# Shaping a nanobody against a PadR domain

The target was a Bacillota protein containing the N-terminal domain of a PadR transcription regulator. The site spanned helices, strands and their connecting loops, with many charged side chains beside flatter surface suited to packing.

Target sequence: MAEKSSLSGNNIMLLLQLLSEKDMYGYEIMETLRERSENVFELKAGTLYPLLHSMELKKLLASYEQEAEGKKRKYYQITEEGRKQLATKKREWNEYSKAVTQIIGGTCYGTA

Starting nanobody: QVQLVESGGGVVQPGRSLRLSCAASGFTFSDNNMGWYRQAPGKQRELVASIGITGKETNYADSVKGRFTISRDNSKNTMYLQMNSLKPEDTAVYYCATHVIEYGTPKQYWGQGTQVTVSS

Folding the sequences together gives this model.
């Protein structure tokens, strides 16, 4: 199913990438993902928070509370294990993308 | 052991500039977000600016936007705060801080602080 596929390594890789750049709270993650992908990727709270919880259980993230703009918010911080997995997932994605391109035809040599 | 040491504070006239530095040790600086906080007399400590690991992801309190610039040099394990157009309202003790994961749990560390006083 598409929802199970969206909980796959791609979503985890994207969240790890965002959190490798900056600690963020849940809403900030949703907005950053949507903005940086130009609305291609949108994770709603019902999908995002279970995924963040799973990533904490796998020790890829840790969390802390901090006040921001007068509100207590739960911030997520990438762990050393999370950074290692990010590097692995990026390498695997690059290999996969290259293989797909070799089969469907090289479009990366366009006029742009 | 994690250490954060601020420097660069002082007494200046309104409209002048100061540059704060935060020297970090005891953790992998390049893997951690960093932040500048300040506490004025009788007020709660507040976030002034924060910066992500690459130096490109920054955030500022509304009261300092356009006047303060946070930056970092990962090769020197140092974070900076350039404070321009200083106002008396900027008078505070300035602290650098970060969260370092220890035994799976983020722990917040603070420097000792550096005093900034803006007065005529």
């Amino acid at each position: 199913m598409a929802e199970k596929s969206s909980l796959s390594g791609n979503n985890i890789m994207l969240l790890l990438q965002l959190l490798s750049e900056k600690d963020m709270y849940g809403y900030e993650i949703m907005e950053t993902l949507r903005e940086r992908s130009e609305n291609v990727f949108e994770l709603k709270a019902g999908t995002l928070y279970p995924l963040l919880h799973s990533m904490e259980l796998k020790k890829l993230l840790a969390s802390y509370e901090q006040e921001a703009e007068g509100k207590k918010r739960k911030y997520y911080q990438i762990t050393e294990e999370g950074r290692k997995q990010l590097a692995t997932k990026k390498r695997e994605w690059n290999e996969y993308s290259k293989a797909v391109t070799q089969i469907i035809g090289g479009t990366c040599y366009g006029t742009a | 052991q994690v250490q954060l040491v601020e420097s660069g504070g002082g007494v200046v006239q309104p409209g002048r500039s100061l540059r704060l530095s935060c020297a970090a040790s005891g953790f992998t600086f390049s893997d951690n977000n960093m932040g500048w906080y300040r506490q004025a007399p009788g007020k709660q400590r507040e976030l002034v600016a924060s910066i992500g690991i690459t130096g490109k992801e920054t955030n500022y309190a509304d009261s300092v936007k356009g006047r303060f610039t946070i930056s970092r040099d990962n090769s020197k394990n140092t974070m900076y705060l350039q404070m321009n157009s200083l106002k008396p309202e900027d008078t505070a003790v300035y602290y650098c801080a970060t969260h370092v994961i220890e035994y799976g749990t983020p722990k917040q560390y603070w420097g000792q602080g550096t005093q900034v006083t803006v007065s005529s």

Every structure and outcome here came from computation, with nothing measured at the bench. Numbering runs sequentially along each chain and follows no antibody scheme.

At the start, the binder's CDR1 reached target Lys22, Asp23, Gln77 and Arg83, while CDR2 lay along target Ser20, Glu21 and Lys22. CDR3 covered target Ala62, Tyr64, Gln77 and Thr79. Each trial changed the best binder so far, which we'll call the parent.

## Trial 1: Positions 31, 53 and 101

Changing aspartate 31 to glutamate, isoleucine 53 to lysine and isoleucine 101 to threonine gave a design that ranked far worse than the parent. Binder Asp31 had engaged target Arg83, Ile53 had rested on target Ser20 and Glu21, and Ile101 on target Gln77 and Thr79. With all three loops altered, no reliable pose emerged, and no single change could be blamed.

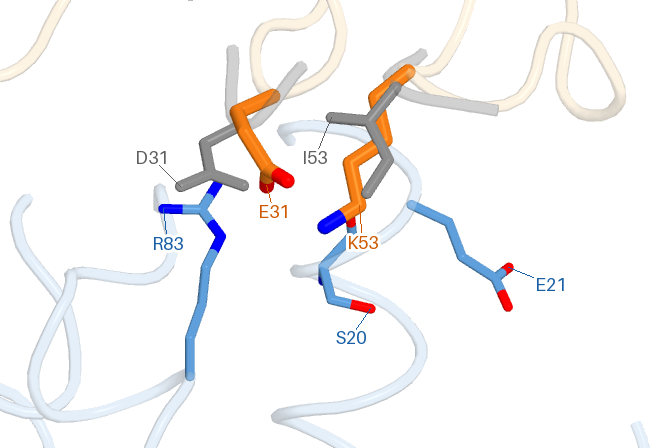
Isoleucine 53 to lysine and aspartate 31 to glutamate, with old side chains gray, new ones orange, and target Ser20, Glu21 and Arg83 blue. The close-ups each come from a single predicted structure, whose polar contacts are dashed; a bond that most other predictions lack is treated as absent in the text.

## Trial 2: Positions 33 and 104

Asparagine 33 to tyrosine, with glycine 104 to alanine, was predicted to be severely damaging. Binder Asn33 had nestled against target Lys22 and Asp23, while Gly104 only grazed target Ala62. The variant could not be placed confidently, perhaps because the ring needed too much room or CDR3 needed glycine's flexibility.

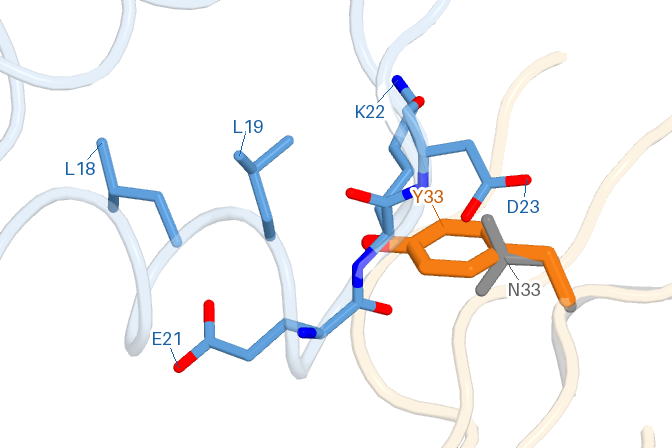
Asparagine 33 to tyrosine, overlaid on the parent's pose near target Glu21, Lys22 and Asp23.

## Trial 3: Positions 52 and 101

Next came glycine 52 to arginine and isoleucine 101 to aspartate, which ranked far worse. Binder Gly52 had just brushed target Glu21, yet offering that acid a positive partner yielded no dependable pose. Arginine may have crowded CDR2, or aspartate may have been costly to bury against target Gln77 and Thr79.

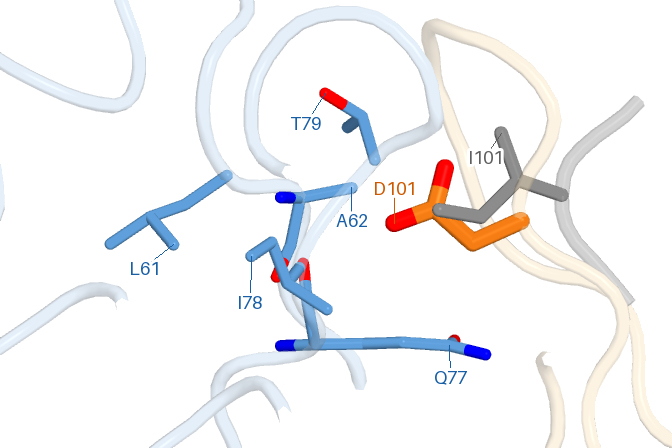
Isoleucine 101 to aspartate, overlaid on the parent's pose near target Ala62, Gln77 and Thr79.

## Trial 4: Positions 31, 101 and 106

Together, aspartate 31 to glutamate, isoleucine 101 to tyrosine and proline 106 to tryptophan were predicted to be highly damaging. Binder Pro106 had sat on target Ala62 and Tyr64, next to the patch under binder Ile101. The new arrangement was uncertain, and two large rings may have overfilled the space beneath CDR3.

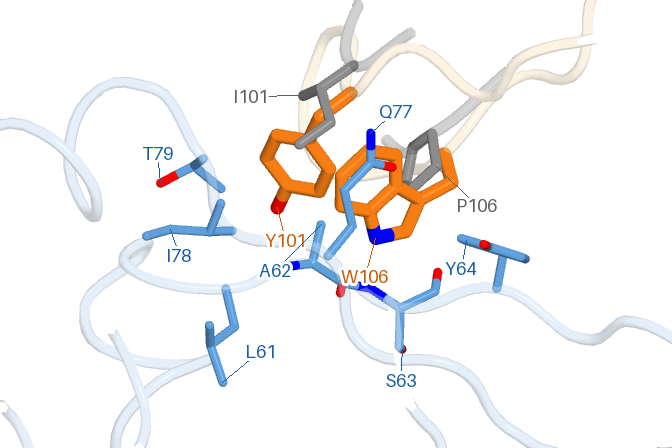
Proline 106 to tryptophan and isoleucine 101 to tyrosine, overlaid on the parent's pose near target Ala62, Tyr64, Gln77 and Thr79.

## Trial 5: Positions 52 and 101

With glycine 52 to asparagine and isoleucine 101 to tyrosine, the design ranked far worse. No trustworthy contacts replaced the isoleucine's packing against target Gln77 and Thr79. Tyrosine was again a suspect, though losing the CDR2 glycine could also have been responsible.

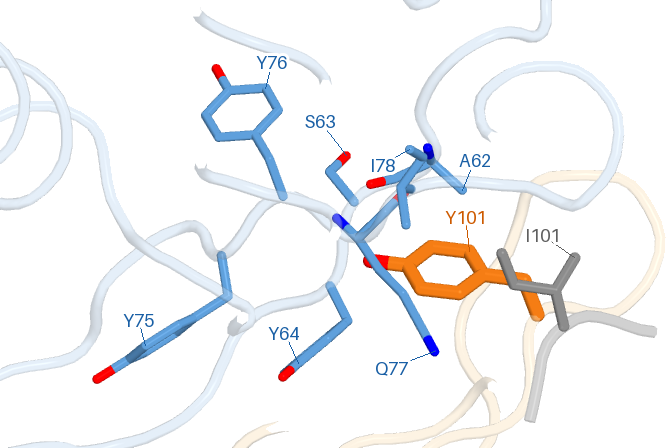
Isoleucine 101 to tyrosine, overlaid on the parent's pose near target Ala62, Tyr64 and Gln77.

## Trial 6: Positions 33 and 101

Asparagine 33 to aspartate and isoleucine 101 to asparagine were predicted to be very damaging. The pose became doubtful although side-chain sizes hardly changed, which pointed toward chemistry. The new acid may have repelled target Asp23, while binder position 101 lost its hydrophobic surface.

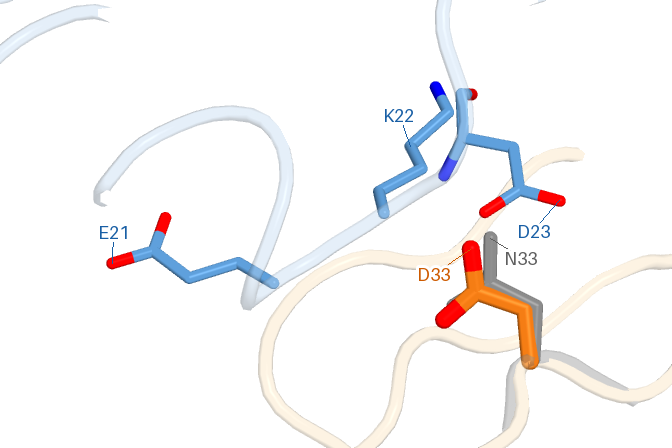
Asparagine 33 to aspartate, overlaid on the parent's pose near target Glu21, Lys22 and Asp23.

## Trial 7: Positions 53 and 57

Changing isoleucine 53 to alanine and glutamate 57 to tyrosine gave a design that ranked better. Binder Glu57 had leaned on target Lys22 while holding its negative charge near target Glu21. The tyrosine packed against both and hydrogen-bonded to target Glu21 and Arg36. Binder Ala53 gave up the isoleucine's packing but kept the backbone hydrogen bond to target Glu21.

Trading repulsion for hydrogen bonds plausibly explained the gain, although neither change was tested alone and binder Lys56 now approached the similarly charged target Arg36. Both changes were carried forward.

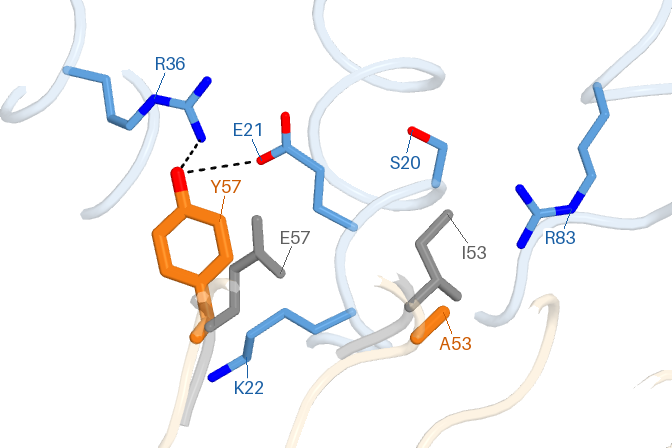
Glutamate 57 to tyrosine and isoleucine 53 to alanine, beside target Ser20, Glu21, Lys22 and Arg36.

## Trial 8: Positions 52, 57 and 106

Glycine 52 to aspartate, tyrosine 57 to tryptophan and proline 106 to glutamate ranked far worse than the new parent. No convincing pose remained. Any of three things might have hurt: an acid near target Glu21, loss of the binder's tyrosine hydroxyl, or a charge where proline had covered target Ala62, Ser63 and Tyr64.

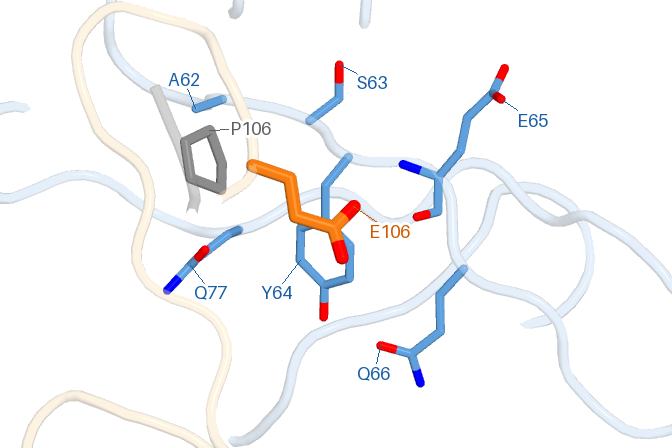
Proline 106 to glutamate, overlaid on the parent's pose near target Ala62, Ser63 and Tyr64.

## Trial 9: Positions 32 and 101

Pairing asparagine 32 to aspartate with isoleucine 101 to phenylalanine was predicted to be severely damaging. In this parent, binder Asn32 only skimmed target Gln77, while Ile101 fitted against target Ala62, Gln77 and Thr79. The variant's placement was unresolved. Shape may have mattered as much as hydrophobicity at 101, though the added acid clouded that reading.

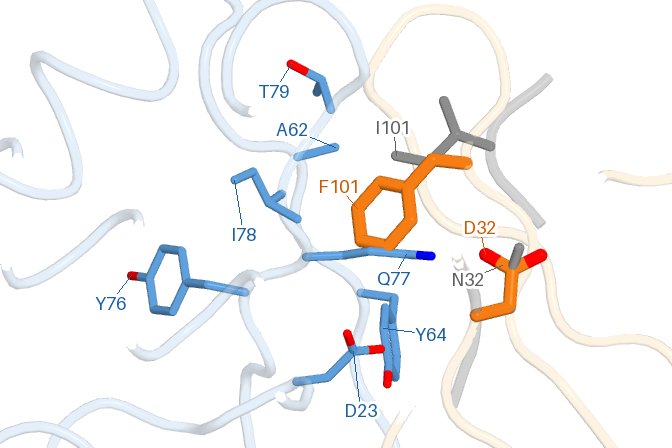
Isoleucine 101 to phenylalanine and asparagine 32 to aspartate, overlaid on the parent's pose near target Asp23, Ala62, Gln77 and Thr79.

## Trial 10: Positions 31 and 33

After aspartate 31 to glycine and asparagine 33 to phenylalanine, the design ranked far worse. Binder Asp31 had formed a salt bridge with target Arg83, and Asn33 had hydrogen-bonded to the backbone of target Asp23. Neither new side chain could supply those bonds, and no reliable pose was found.

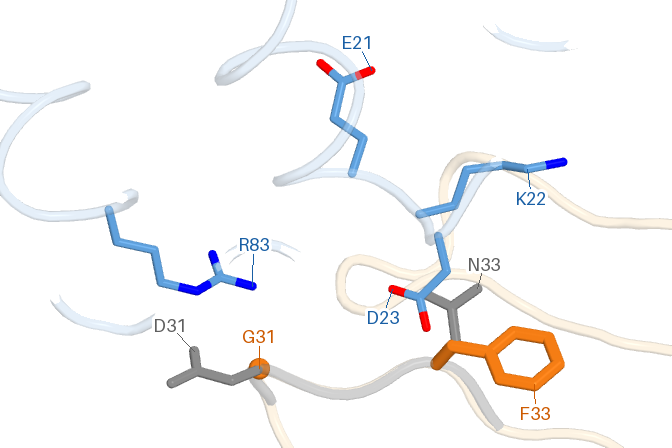
Asparagine 33 to phenylalanine and aspartate 31 to glycine, overlaid on the parent's pose near target Lys22, Asp23 and Arg83.

## Trial 11: Positions 31 and 33

Aspartate 31 to tyrosine, with asparagine 33 to threonine, was predicted to be advantageous. Binder Tyr31 lost the salt bridge to target Arg83 but kept the packing and backbone hydrogen bond, so the charge appeared dispensable. Binder Thr33 still lay against target Asp23 and bonded to its backbone, a job suited to a compact hydroxyl-bearing side chain.

Elsewhere, binder Asn59 gained a hydrogen bond to target Lys22. Against that, binder Asp62 neared the like-charged target Glu69, and binder Pro106 lost its packing with target Ser63. Credit belonged to the pair, and both changes entered the parent.

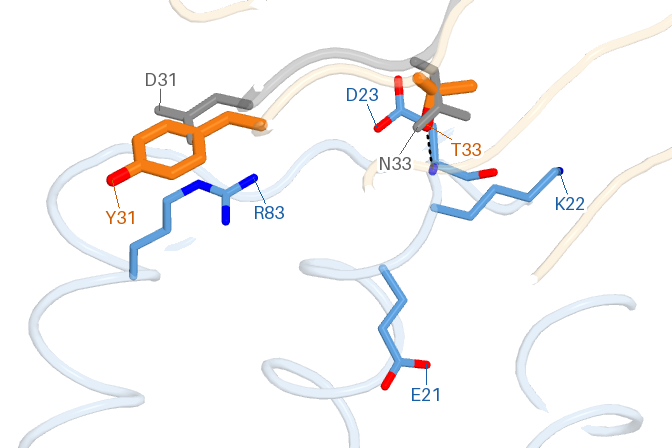
Asparagine 33 to threonine and aspartate 31 to tyrosine, beside target Lys22, Asp23 and Arg83.

## Trial 12: Positions 52 and 101

Glycine 52 to asparagine and isoleucine 101 to lysine ranked far worse. The glycine had lightly touched target Glu21 and Lys22, and the isoleucine had covered target Gln77 and Thr79. The complex could no longer be modelled confidently, possibly through crowding at the first spot or buried charge at the second.

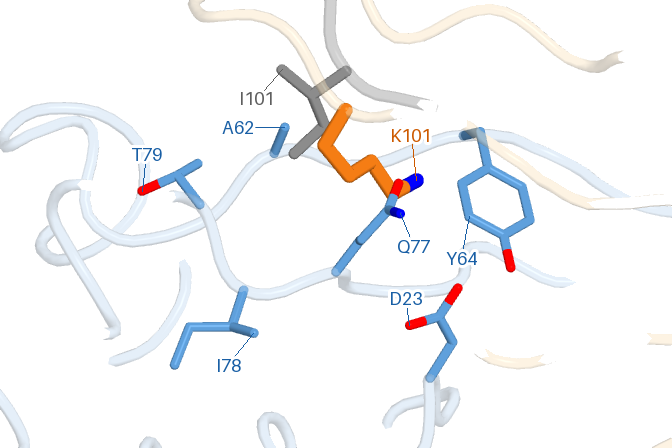
Isoleucine 101 to lysine, overlaid on the parent's pose near target Ala62, Gln77 and Thr79.

## Trial 13: Positions 50, 52 and 53

Within CDR2, serine 50 to glutamate, glycine 52 to glutamine and alanine 53 to tyrosine were predicted to be highly damaging. These small residues had lined target Glu21 and Lys22, with the alanine bonding backbone to backbone. Enlarging all three left the pose uncertain, perhaps by preventing that close approach.

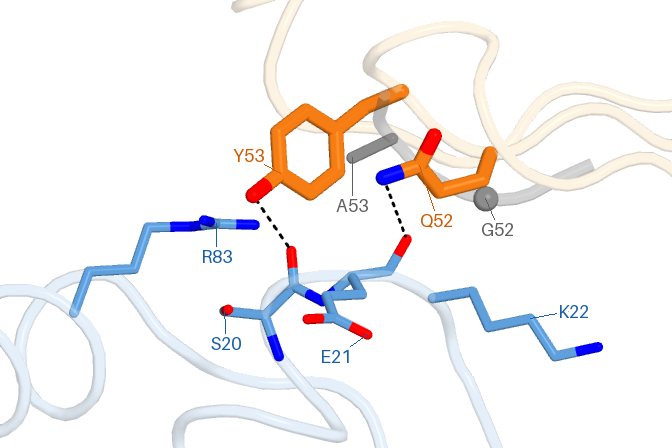
Alanine 53 to tyrosine and glycine 52 to glutamine, with target Ser20, Glu21 and Lys22.

## Trial 14: Positions 31 and 33

Changing tyrosine 31 to lysine and threonine 33 to serine ranked far worse. The binder shifted, and its Lys31 formed a salt bridge with target Glu80 in place of the contacts with target Arg83. Binder Ser33 hydrogen-bonded to target Asp23 but lacked threonine's packing. Repulsion from the arginine, or the missing methyl group, may have unseated CDR1.

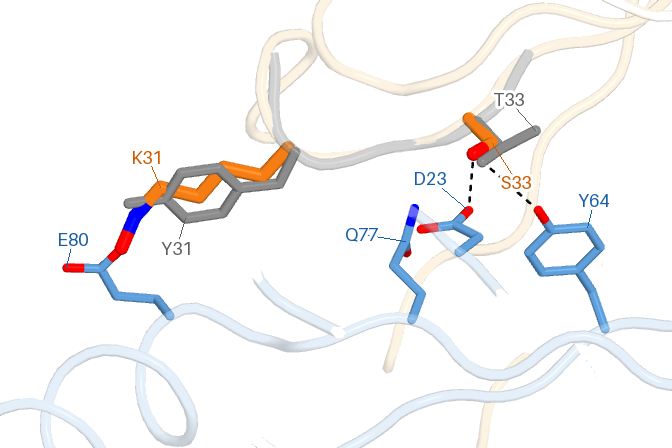
Threonine 33 to serine and tyrosine 31 to lysine, with the parent overlaid on the new pose near target Asp23 and Glu80.

## Trial 15: Positions 54 and 106

Threonine 54 to histidine and proline 106 to leucine were predicted to be very damaging. Binder Thr54 had grazed target Glu21, whereas histidine found no lasting partner. Leucine still covered target Ala62 and Tyr64, but the pose moved and binder Ile101 lost its packing against target Gln77. Proline's rigidity may have helped hold CDR3 in place.

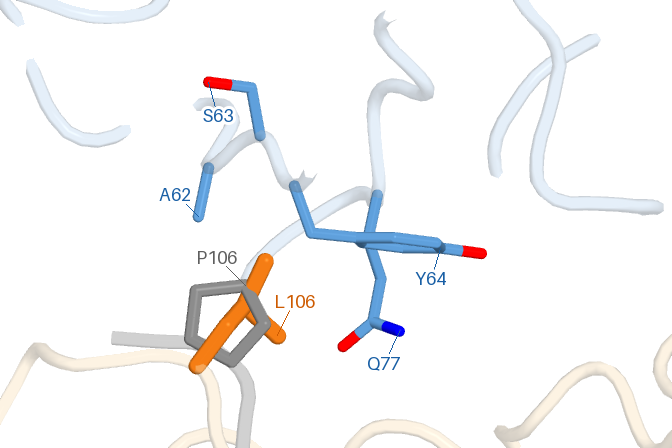
Proline 106 to leucine, beside target Ala62, Ser63, Tyr64 and Gln77.

## Trial 16: Positions 32, 56 and 103

With asparagine 32 to histidine, lysine 56 to tyrosine and tyrosine 103 to glycine, the design ranked better. Direct contacts did not explain it: before and after, binder residue 32 only brushed target Gln77, and 56 and 103 had no consistent partner. Binder Tyr57 did gain packing against target Met24, suggesting an indirect effect. All three changes were kept.

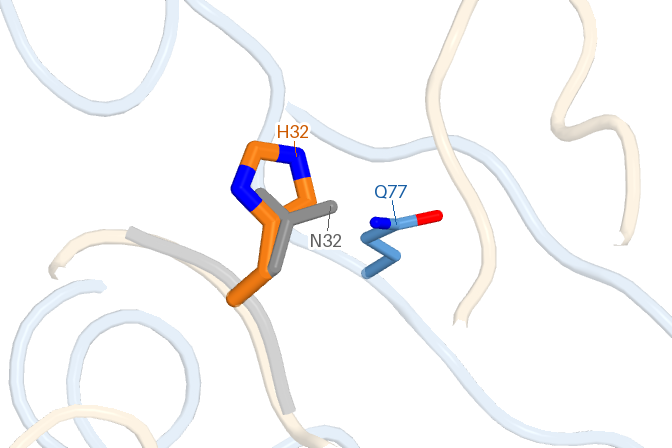
Asparagine 32 to histidine, beside target Gln77.

## What this target wants

The best design came from trial 16 and included the changes from trials 7 and 11. It ranked far better than the start, with a confidently predicted interface.

Final nanobody: QVQLVESGGGVVQPGRSLRLSCAASGFTFSYHTMGWYRQAPGKQRELVASIGATGYYTNYADSVKGRFTISRDNSKNTMYLQMNSLKPEDTAVYYCATHVIEGGTPKQYWGQGTQVTVSS

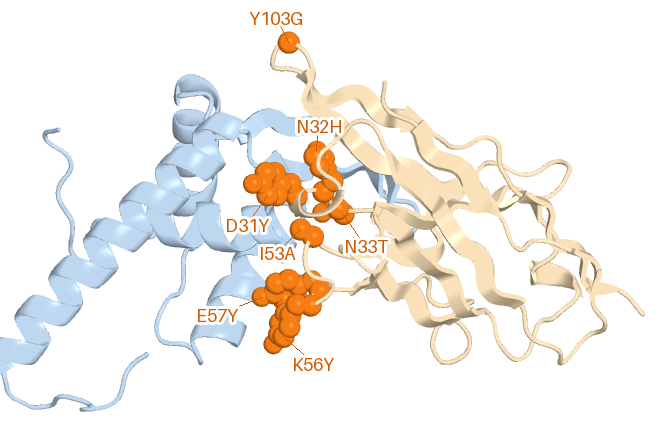
The final complex, with the target pale blue, the binder pale orange, and side chains differing from the start as orange spheres.

So what did the predictions favor? In CDR2, they favored tyrosine at 57, lying against target Glu21, Lys22, Met24 and Thr32 and hydrogen-bonding to target Arg36. Alanine sufficed at binder position 53 for the backbone bond to target Glu21, and binder Asn59 bonded to target Lys22. In CDR1, they favored tyrosine at 31 against target Arg83, paired with a compact threonine at 33 against target Asp23.

Across the strands, they favored the original binder residues: framework Tyr37 bonding to target Gln66, His99 meeting target Tyr64 and Gln77, branched Ile101 on target Gln77 and Thr79, and rigid Pro106 over target Ala62 through Tyr64.

The cautions were less certain, because changes always came in groups. The predictions leaned against replacing binder Gly52, Ile101 or Pro106, against rings at 33, and against putting like charges beside target Glu21, Asp23 or Arg83.